The starting design was an 80-residue helical minibinder directed at the barrel-sandwich domain-containing membrane fusion protein of an RND efflux pump from Dictyobacter.

Target: MVGCVAWNDEIPIYATAPGVVLDKHSLGAANQPGAQAALFFSADQLPQLRVGQQALVHIGASKEELASKVIKVEPAVVSPSVIHQRYGFMAQIVTQPSIVVLIQIDRIPASTFGGSVLVANVKTGSQRILSMLPGLGSLMRG

Starting binder: SEREEARRLLREALAEIKRLYDEAVASGVLDPNDEEVRRLVAYGLRVIARDFLFLGASEAGKQRYIQVFRSYIESLRAAQ

This is the structural model for those sequences.
Amino acid sequence: MVGCVAWNDEIPIYATAPGVVLDKHSLGAANQPGAQAALFFSADQLPQLRVGQQALVHIGASKEELASKVIKVEPAVVSPSVIHQRYGFMAQIVTQPSIVVLIQIDRIPASTFGGSVLVANVKTGSQRILSMLPGLGSLMRG
Amino acid sequence: SEREEARRLLREALAEIKRLYDEAVASGVLDPNDEEVRRLVAYGLRVIARDFLFLGASEAGKQRYIQVFRSYIESLRAAQ
Repeated sequence: MVGCVAWNDEIPIYATAPGVVLDKHSLGAANQPGAQAALFFSADQLPQLRVGQQALVHIGASKEELASKVIKVEPAVVSPSVIHQRYGFMAQIVTQPSIVVLIQIDRIPASTFGGSVLVANVKTGSQRILSMLPGLGSLMRG
Repeated sequence: SEREEARRLLREALAEIKRLYDEAVASGVLDPNDEEVRRLVAYGLRVIARDFLFLGASEAGKQRYIQVFRSYIESLRAAQ
């Protein structure tokens, strides 16, 4: 079934970034459920990013998507060398100055997978398909 | 099986990482006797093995880990 139902649907808008799973020691407290991770976005993505946004994460080599949520947006731009020093070996994937965003990943124990590389897609908005073309909405109201 | 596929992808990742490592040693970019380099590479390999075996694996995931090592080697090259 192609096309018809999608005209009234919204298309999610994502900001994509690499990241690393944080070690439990960097947070102090050991009793938080799940794991936290740092994401490394380009500076031009900062206006799109807010605490509470949902994100989908692939940890390490995994095929599976894990649900997560933005818990902090740090607005300062940080050099790759500082990121590598602060976030460890797997942060070498970052090669450009970045802003750091923290997320909470619901289903992974922090003590088990600290240091893994990941990719995250943070949902920053949505757009109705009909609003992308002037006049299309009146045409599809039949 | 999924475990057999994950082990296969791990072997492929390790083979490519070893190729990159050996080229970096031969070109003088990477000093295999540097203790910090040895420690970082050993850590990276342990994380990779853990993740492939416990989280499963995909071709995209394999390429992400290879790219981490490629980026690390380029950072060493740039520091020279």

All structures and outcomes here were computed, and experiments might show something different.

Binder helices 2 and 3 lay against a hydrophobic patch formed by target Phe89, Met90, Ile93 and Val117. Binder Arg50 hydrogen-bonded to the backbone of target loop Thr112–Gly114 and, like binder Asp51, to target Ser116. The loop joining these helices met target Ile59–Lys63, while binder Glu5, on helix 1, formed a salt bridge with target Lys63. Each trial swapped binder residues in the best design so far, called the reference.

## Trial 1

The swap p.Ser58Pro was predicted to impair binding. Binder loop residue Ser58 had hydrogen-bonded to the backbone of target Ala61 and rested against Lys63, but the variant could not be placed reliably. Proline stiffens a loop and lacks both a hydroxyl and an amide hydrogen, which may explain this. The reference stayed.

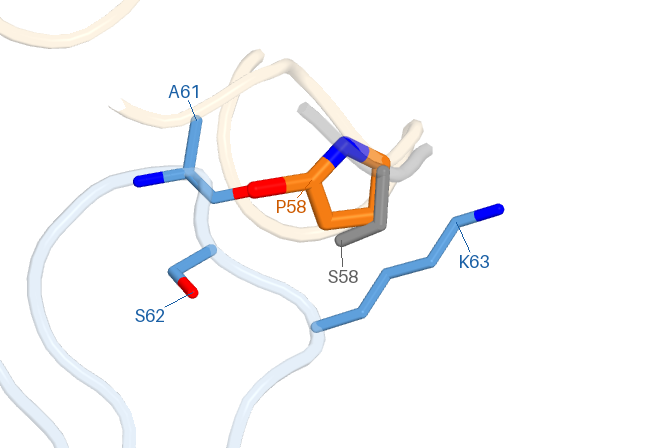
p.Ser58Pro beside target Ala61, Ser62 and Lys63, with the old side chain gray, the new one orange and target residues blue. In every panel, a dashed line is a polar contact in that particular model; the text counts only contacts that most of the models share.

## Trial 2

With p.Arg8Asp + p.Val47Ile + p.Ala60Glu, the modelled interface improved, and all were carried forward. Binder positions 8 and 60 had no stable target contact before or after. On helix 2, Ile47 met target Met90 as valine had, and binder Arg64 gained contact with target Val117. The larger isoleucine may have fitted better, but its contribution was not isolated.

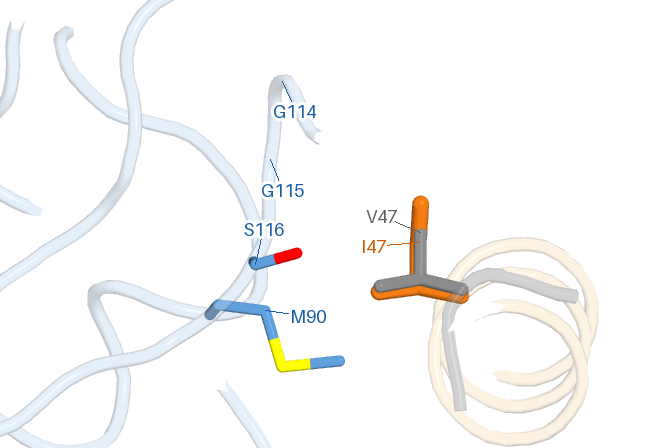
p.Val47Ile near target Met90 and Gly114–Ser116.

## Trial 3

On its own, p.Leu40Asn was predicted to improve binding, giving a new reference. This helix 2 position lay against target Phe89 with either side chain. The contacts did not explain why the polar amide was preferred.

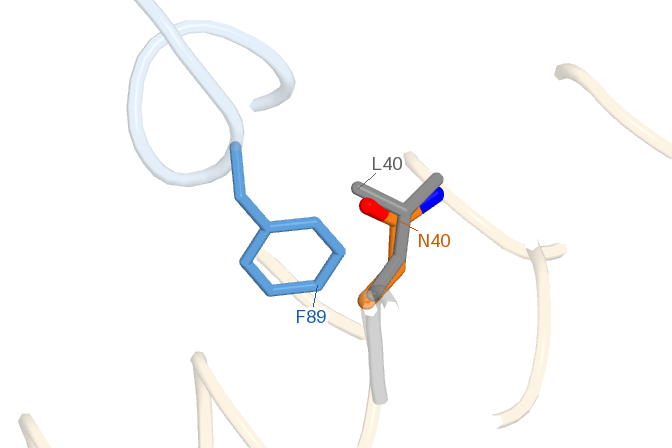
p.Leu40Asn next to target Phe89.

## Trial 4

The modelled interface deteriorated sharply under p.Phe54Ile + p.Arg64Leu + p.Val68Ile, which was discarded. Binder Ile54 still touched target Phe113, though without an aromatic ring, and binder Ile68 kept valine's hydrophobic partners. On helix 3, Leu64 gave up arginine's hydrogen bond to the target Gly60 backbone and its contact with Val119, while reaching Ile93. Binder Glu5 also lost its salt bridge. No single swap could be blamed.

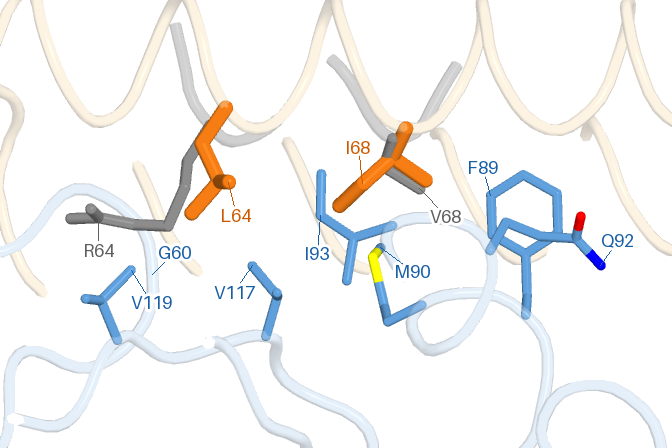
p.Val68Ile and p.Arg64Leu among target Gly60, Phe89, Met90, Ile93, Val117 and Val119.

## Trial 5

Together, p.Glu2Ala + p.Ile48Val + p.Arg50Glu were predicted to impair binding severely and were dropped. No dependable binding arrangement emerged. Binder Glu2 had made no lasting contact, and Ile48 had only grazed target Met90. Arg50 was the likeliest cause, since glutamate cannot replace arginine as a hydrogen-bond donor to the backbone of target Thr112–Gly114.

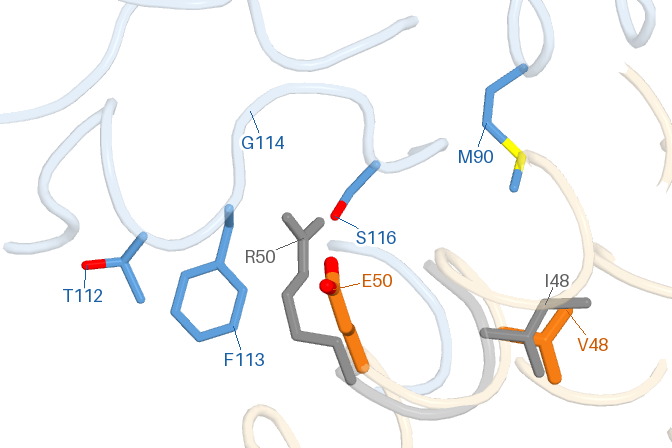
p.Arg50Glu and p.Ile48Val, laid onto the earlier design's pose, near target Met90, Thr112–Gly114 and Ser116.

## Trial 6

After p.Tyr72Phe, the modelled interface deteriorated, so tyrosine stayed. Both rings sat on helix 3 against target Phe89 and Gln92. The hydroxyl apparently mattered, although no contact showed why.

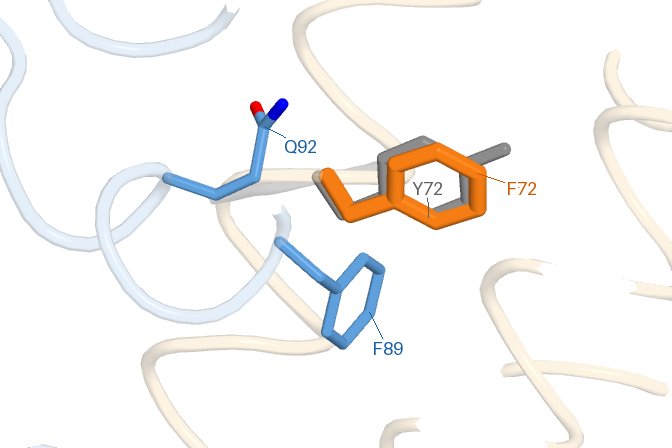
p.Tyr72Phe against target Phe89 and Gln92.

## Trial 7

Applied to the current reference, p.Ser58Pro was predicted to impair binding greatly and was set aside. Serine had still been bonding to the target Ala61 backbone, and proline again left the binder's position uncertain.

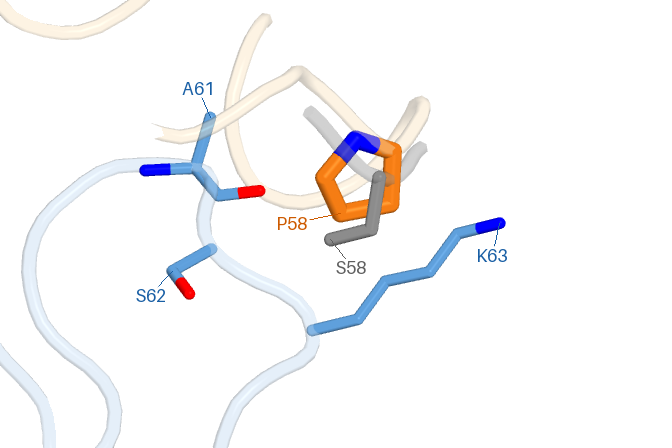
p.Ser58Pro alongside target Ala61–Lys63.

## Trial 8

The pair p.Ser58Pro + p.Ser75Arg made the modelled interface deteriorate heavily, leaving the reference unchanged. Binder Ser75 had only brushed target Gln92, and without a trustworthy placement the arginine could not be judged. Proline alone had already produced a similar result.

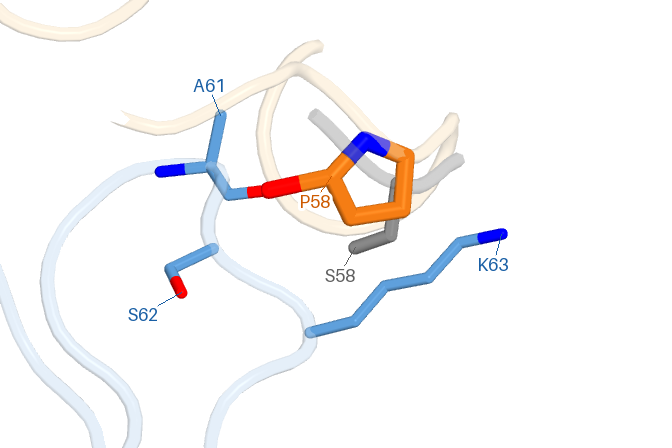
p.Ser58Pro facing target Ala61, Ser62 and Lys63.

## Trial 9

For p.Lys18His + p.Arg64Leu + p.Ser75Arg, the modelled interface improved, and this became the reference. Binder position 18 remained without a stable contact. Leu64 traded the bond to target Gly60 for broader hydrophobic contact, spanning Ile93 and Val117–Val119. Farther along helix 3, the longer Arg75 hydrogen-bonded to target Gln92. Binder Tyr65 gained a bond to the target Ala61 backbone, while binder Leu55 lost one to target Ser62.

Credit could not be divided, but Leu64 was evidently tolerable, shifting suspicion in trial 4 toward the isoleucines.

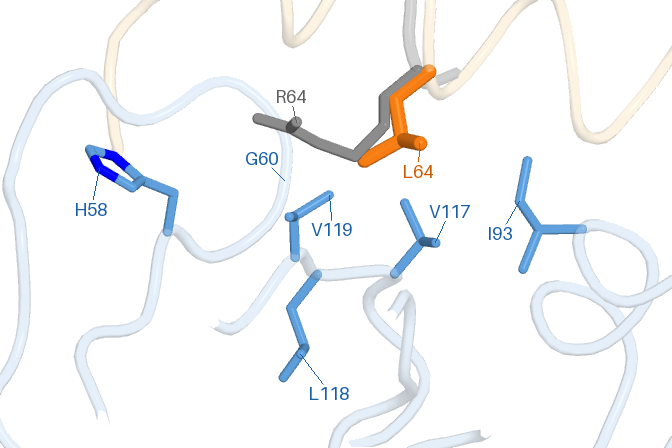
p.Arg64Leu near target Gly60, Ile93 and Val117–Val119.

## Trial 10

Combining p.Ala13Leu + p.Ser58Pro was predicted to impair binding substantially, and neither was kept. Binder position 13 had no persistent contact either way. Pro58 could be placed this time, resting on target Ala61–Lys63 without serine's hydrogen bonds. Touching that loop seemed a poor substitute for bonding to it.

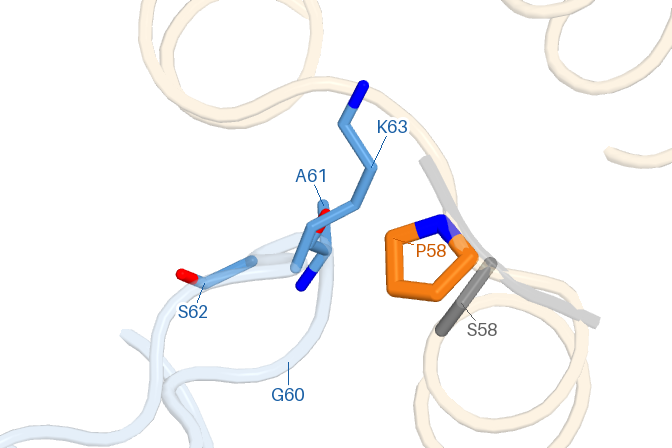
p.Ser58Pro with target Gly60–Lys63.

## Trial 11

With p.Ser58Pro + p.Val68Ile + p.Tyr72Phe, the modelled interface deteriorated markedly, so the reference held. Binder Pro58 again lacked the bonds to target Ala61, while Ile68 and Phe72 kept their predecessors' partners. Binder Leu64 lost touch with target Leu118 and Val119. The swaps at 58 and 72 had each been unfavorable alone, so the effect of Ile68 remained unclear.

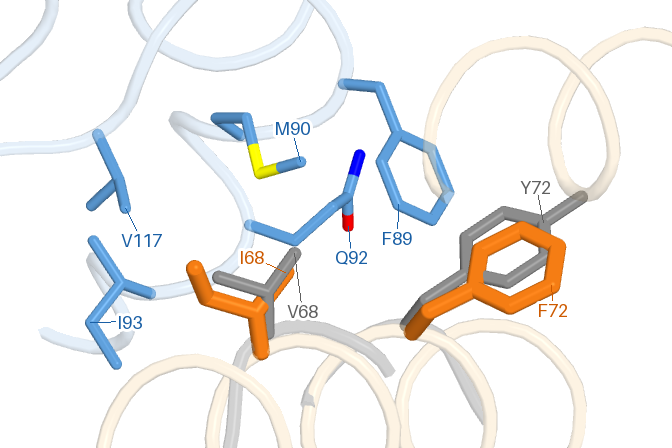
p.Val68Ile and p.Tyr72Phe against target Phe89, Met90, Gln92, Ile93 and Val117.

## Trial 12

The swaps p.Ala57Ile + p.Ser71Leu were predicted to improve binding and entered the reference. In the binder loop, Ala57 had skimmed target Ala61 and Lys63, whereas Ile57 settled against Gly60. On helix 3, Leu71 extended serine's contact with target Gln92 to Ile93 and Thr95. Binder Ile47 also reached target Gly115.

The added nonpolar surface, from either swap or both, plausibly outweighed losing binder Glu5's salt bridge and the contacts of binder Phe52 and Leu55 with target Ala61 and Ser62, respectively.

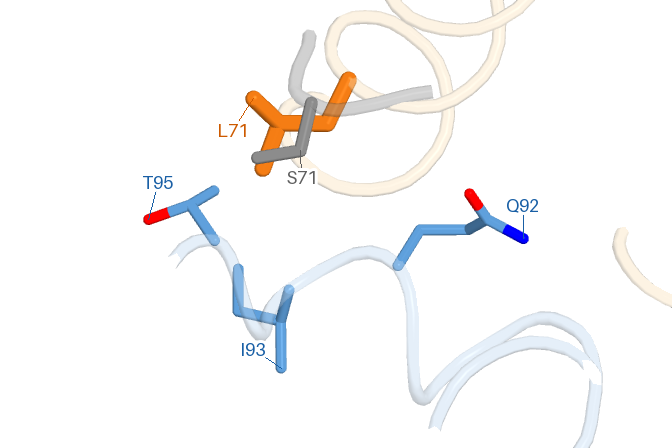
p.Ser71Leu beside target Gln92, Ile93 and Thr95.

## Trial 13

A large deterioration of the modelled interface followed p.Arg50Lys + p.Gln67Arg + p.Val68Ala, and none was retained. Binder Lys50 bonded to the backbone of target Thr112 and Gly114 but lost arginine's hold on Phe113 and Ser116. Binder Ala68 hardly reached the hydrophobic patch that valine had covered. Either loss could have outweighed the new bond from binder Arg67 to the target Ile93 backbone.

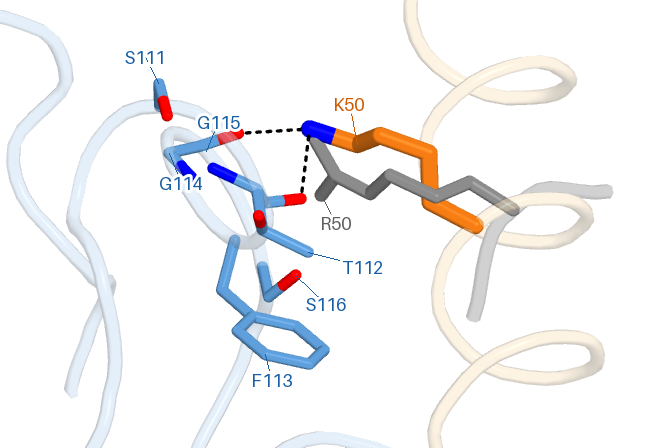
p.Arg50Lys along target Ser111–Ser116.

## Trial 14

By itself, p.Arg50Leu was predicted to impair binding strongly, and arginine stayed. Leucine merely grazed target Thr112, forfeiting the hydrogen bonds to Phe113, Gly114 and Ser116. The return of binder Glu5's salt bridge did not compensate. Taken with the glutamate and lysine variants, this suggested that the site needed arginine's reach and broad hydrogen-bonding head.

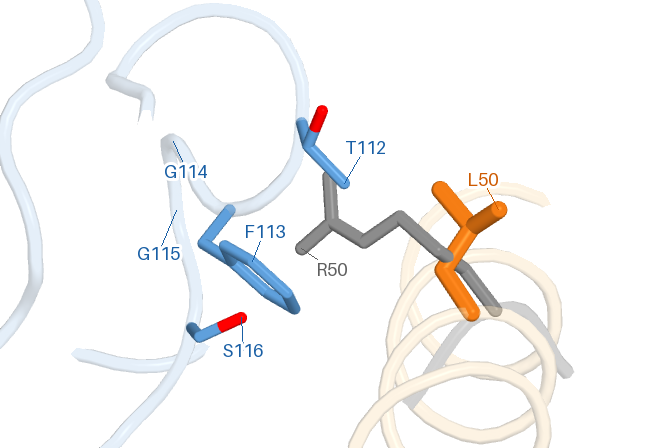
p.Arg50Leu opposite target Thr112–Ser116.

## Trial 15

Under p.Gly44Val + p.Ile47Thr + p.Arg75Gln, the modelled interface deteriorated severely, and the variant was dropped. On helix 2, Val44 pressed on target Phe89, which glycine had scarcely touched, while Thr47 kept target Met90 but lost Gly115. Binder Gln75 gave up arginine's bond to target Gln92 and most of its contact with His84. Binder Tyr65 and Phe69 lost target Met90 and Phe89, respectively, and binder Arg50 lost its bond to target Phe113. Crowding by valine was one possible cause.

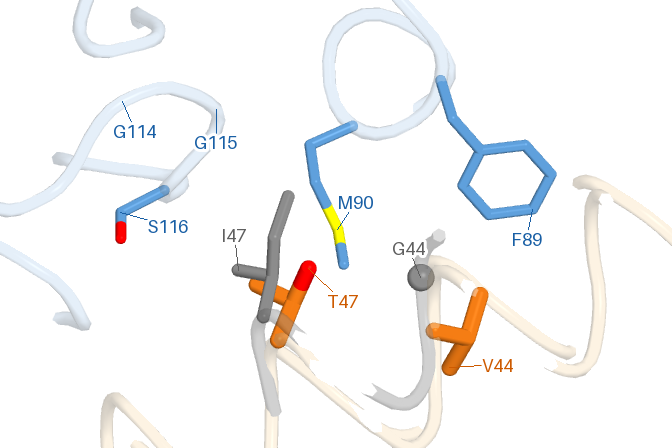
p.Ile47Thr and p.Gly44Val near target Phe89, Met90 and Gly114–Ser116.

## Trial 16

The set p.Leu55Asp + p.Leu71Glu + p.Tyr72His was predicted to impair binding and was not adopted. Binder Asp55 lost leucine's contacts with target Ile59 and Phe113, and binder Glu71 kept only target Thr95. Binder His72 retained tyrosine's partners. Placing charges against largely nonpolar surface probably contributed, though the swaps were not separated.

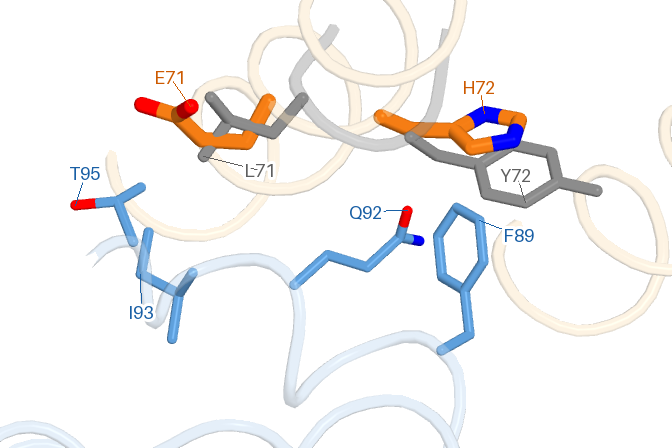
p.Leu71Glu and p.Tyr72His by target Phe89, Gln92, Ile93 and Thr95.

## The final design

The best design came from trial 12 and carried the swaps of trials 2, 3, 9 and 12. Its interface was confidently modelled, and it was predicted to bind far better than the start.

Final binder: SEREEARDLLREALAEIHRLYDEAVASGVLDPNDEEVRRNVAYGLRIIARDFLFLGISEEGKQLYIQVFRLYIERLRAAQ

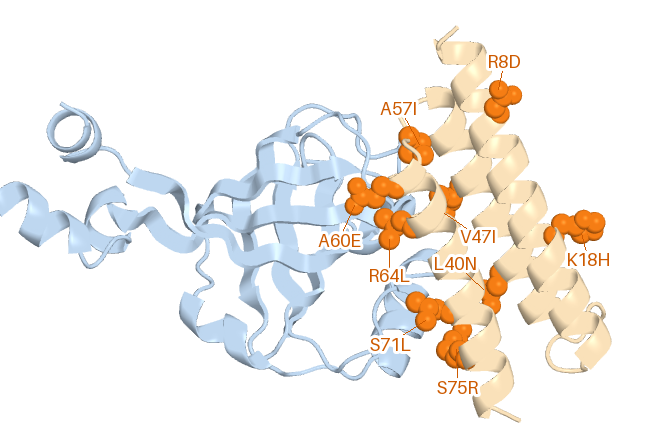
The final complex, with the target pale blue, the binder pale orange and side chains differing from the start as orange spheres.

## What the target wants

The predictions favor arginine at binder position 50, bonding to the target Phe113–Gly114 backbone and, alongside binder Asp51, to target Ser116. Nearby, binder Phe54 and Leu55 supply nonpolar cover for target Phe113, with Leu55 also reaching Ile59.

Across target Phe89, Met90, Ile93 and Val117, they favor aliphatic side chains at binder positions 47, 64, 68 and 71 and aromatic ones at 43, 65, 69 and 72, with tyrosine preferred over phenylalanine at 72. Polar residues also have a place: binder Asn40 beside target Phe89, and binder Arg75 reaching target His84 and Gln92. Support for Ile47, Ile57, Leu64, Leu71 and Arg75 comes only from combined swaps, and the aromatics at 43, 65 and 69 were never varied.

The clearest changes to avoid are replacing binder Arg50 and putting proline at 58, even though Ser58 made no steady contact in the final model. With less certainty, the predictions also disfavor bulk at 44, shrinking Val68, and acidic side chains at 55 or 71.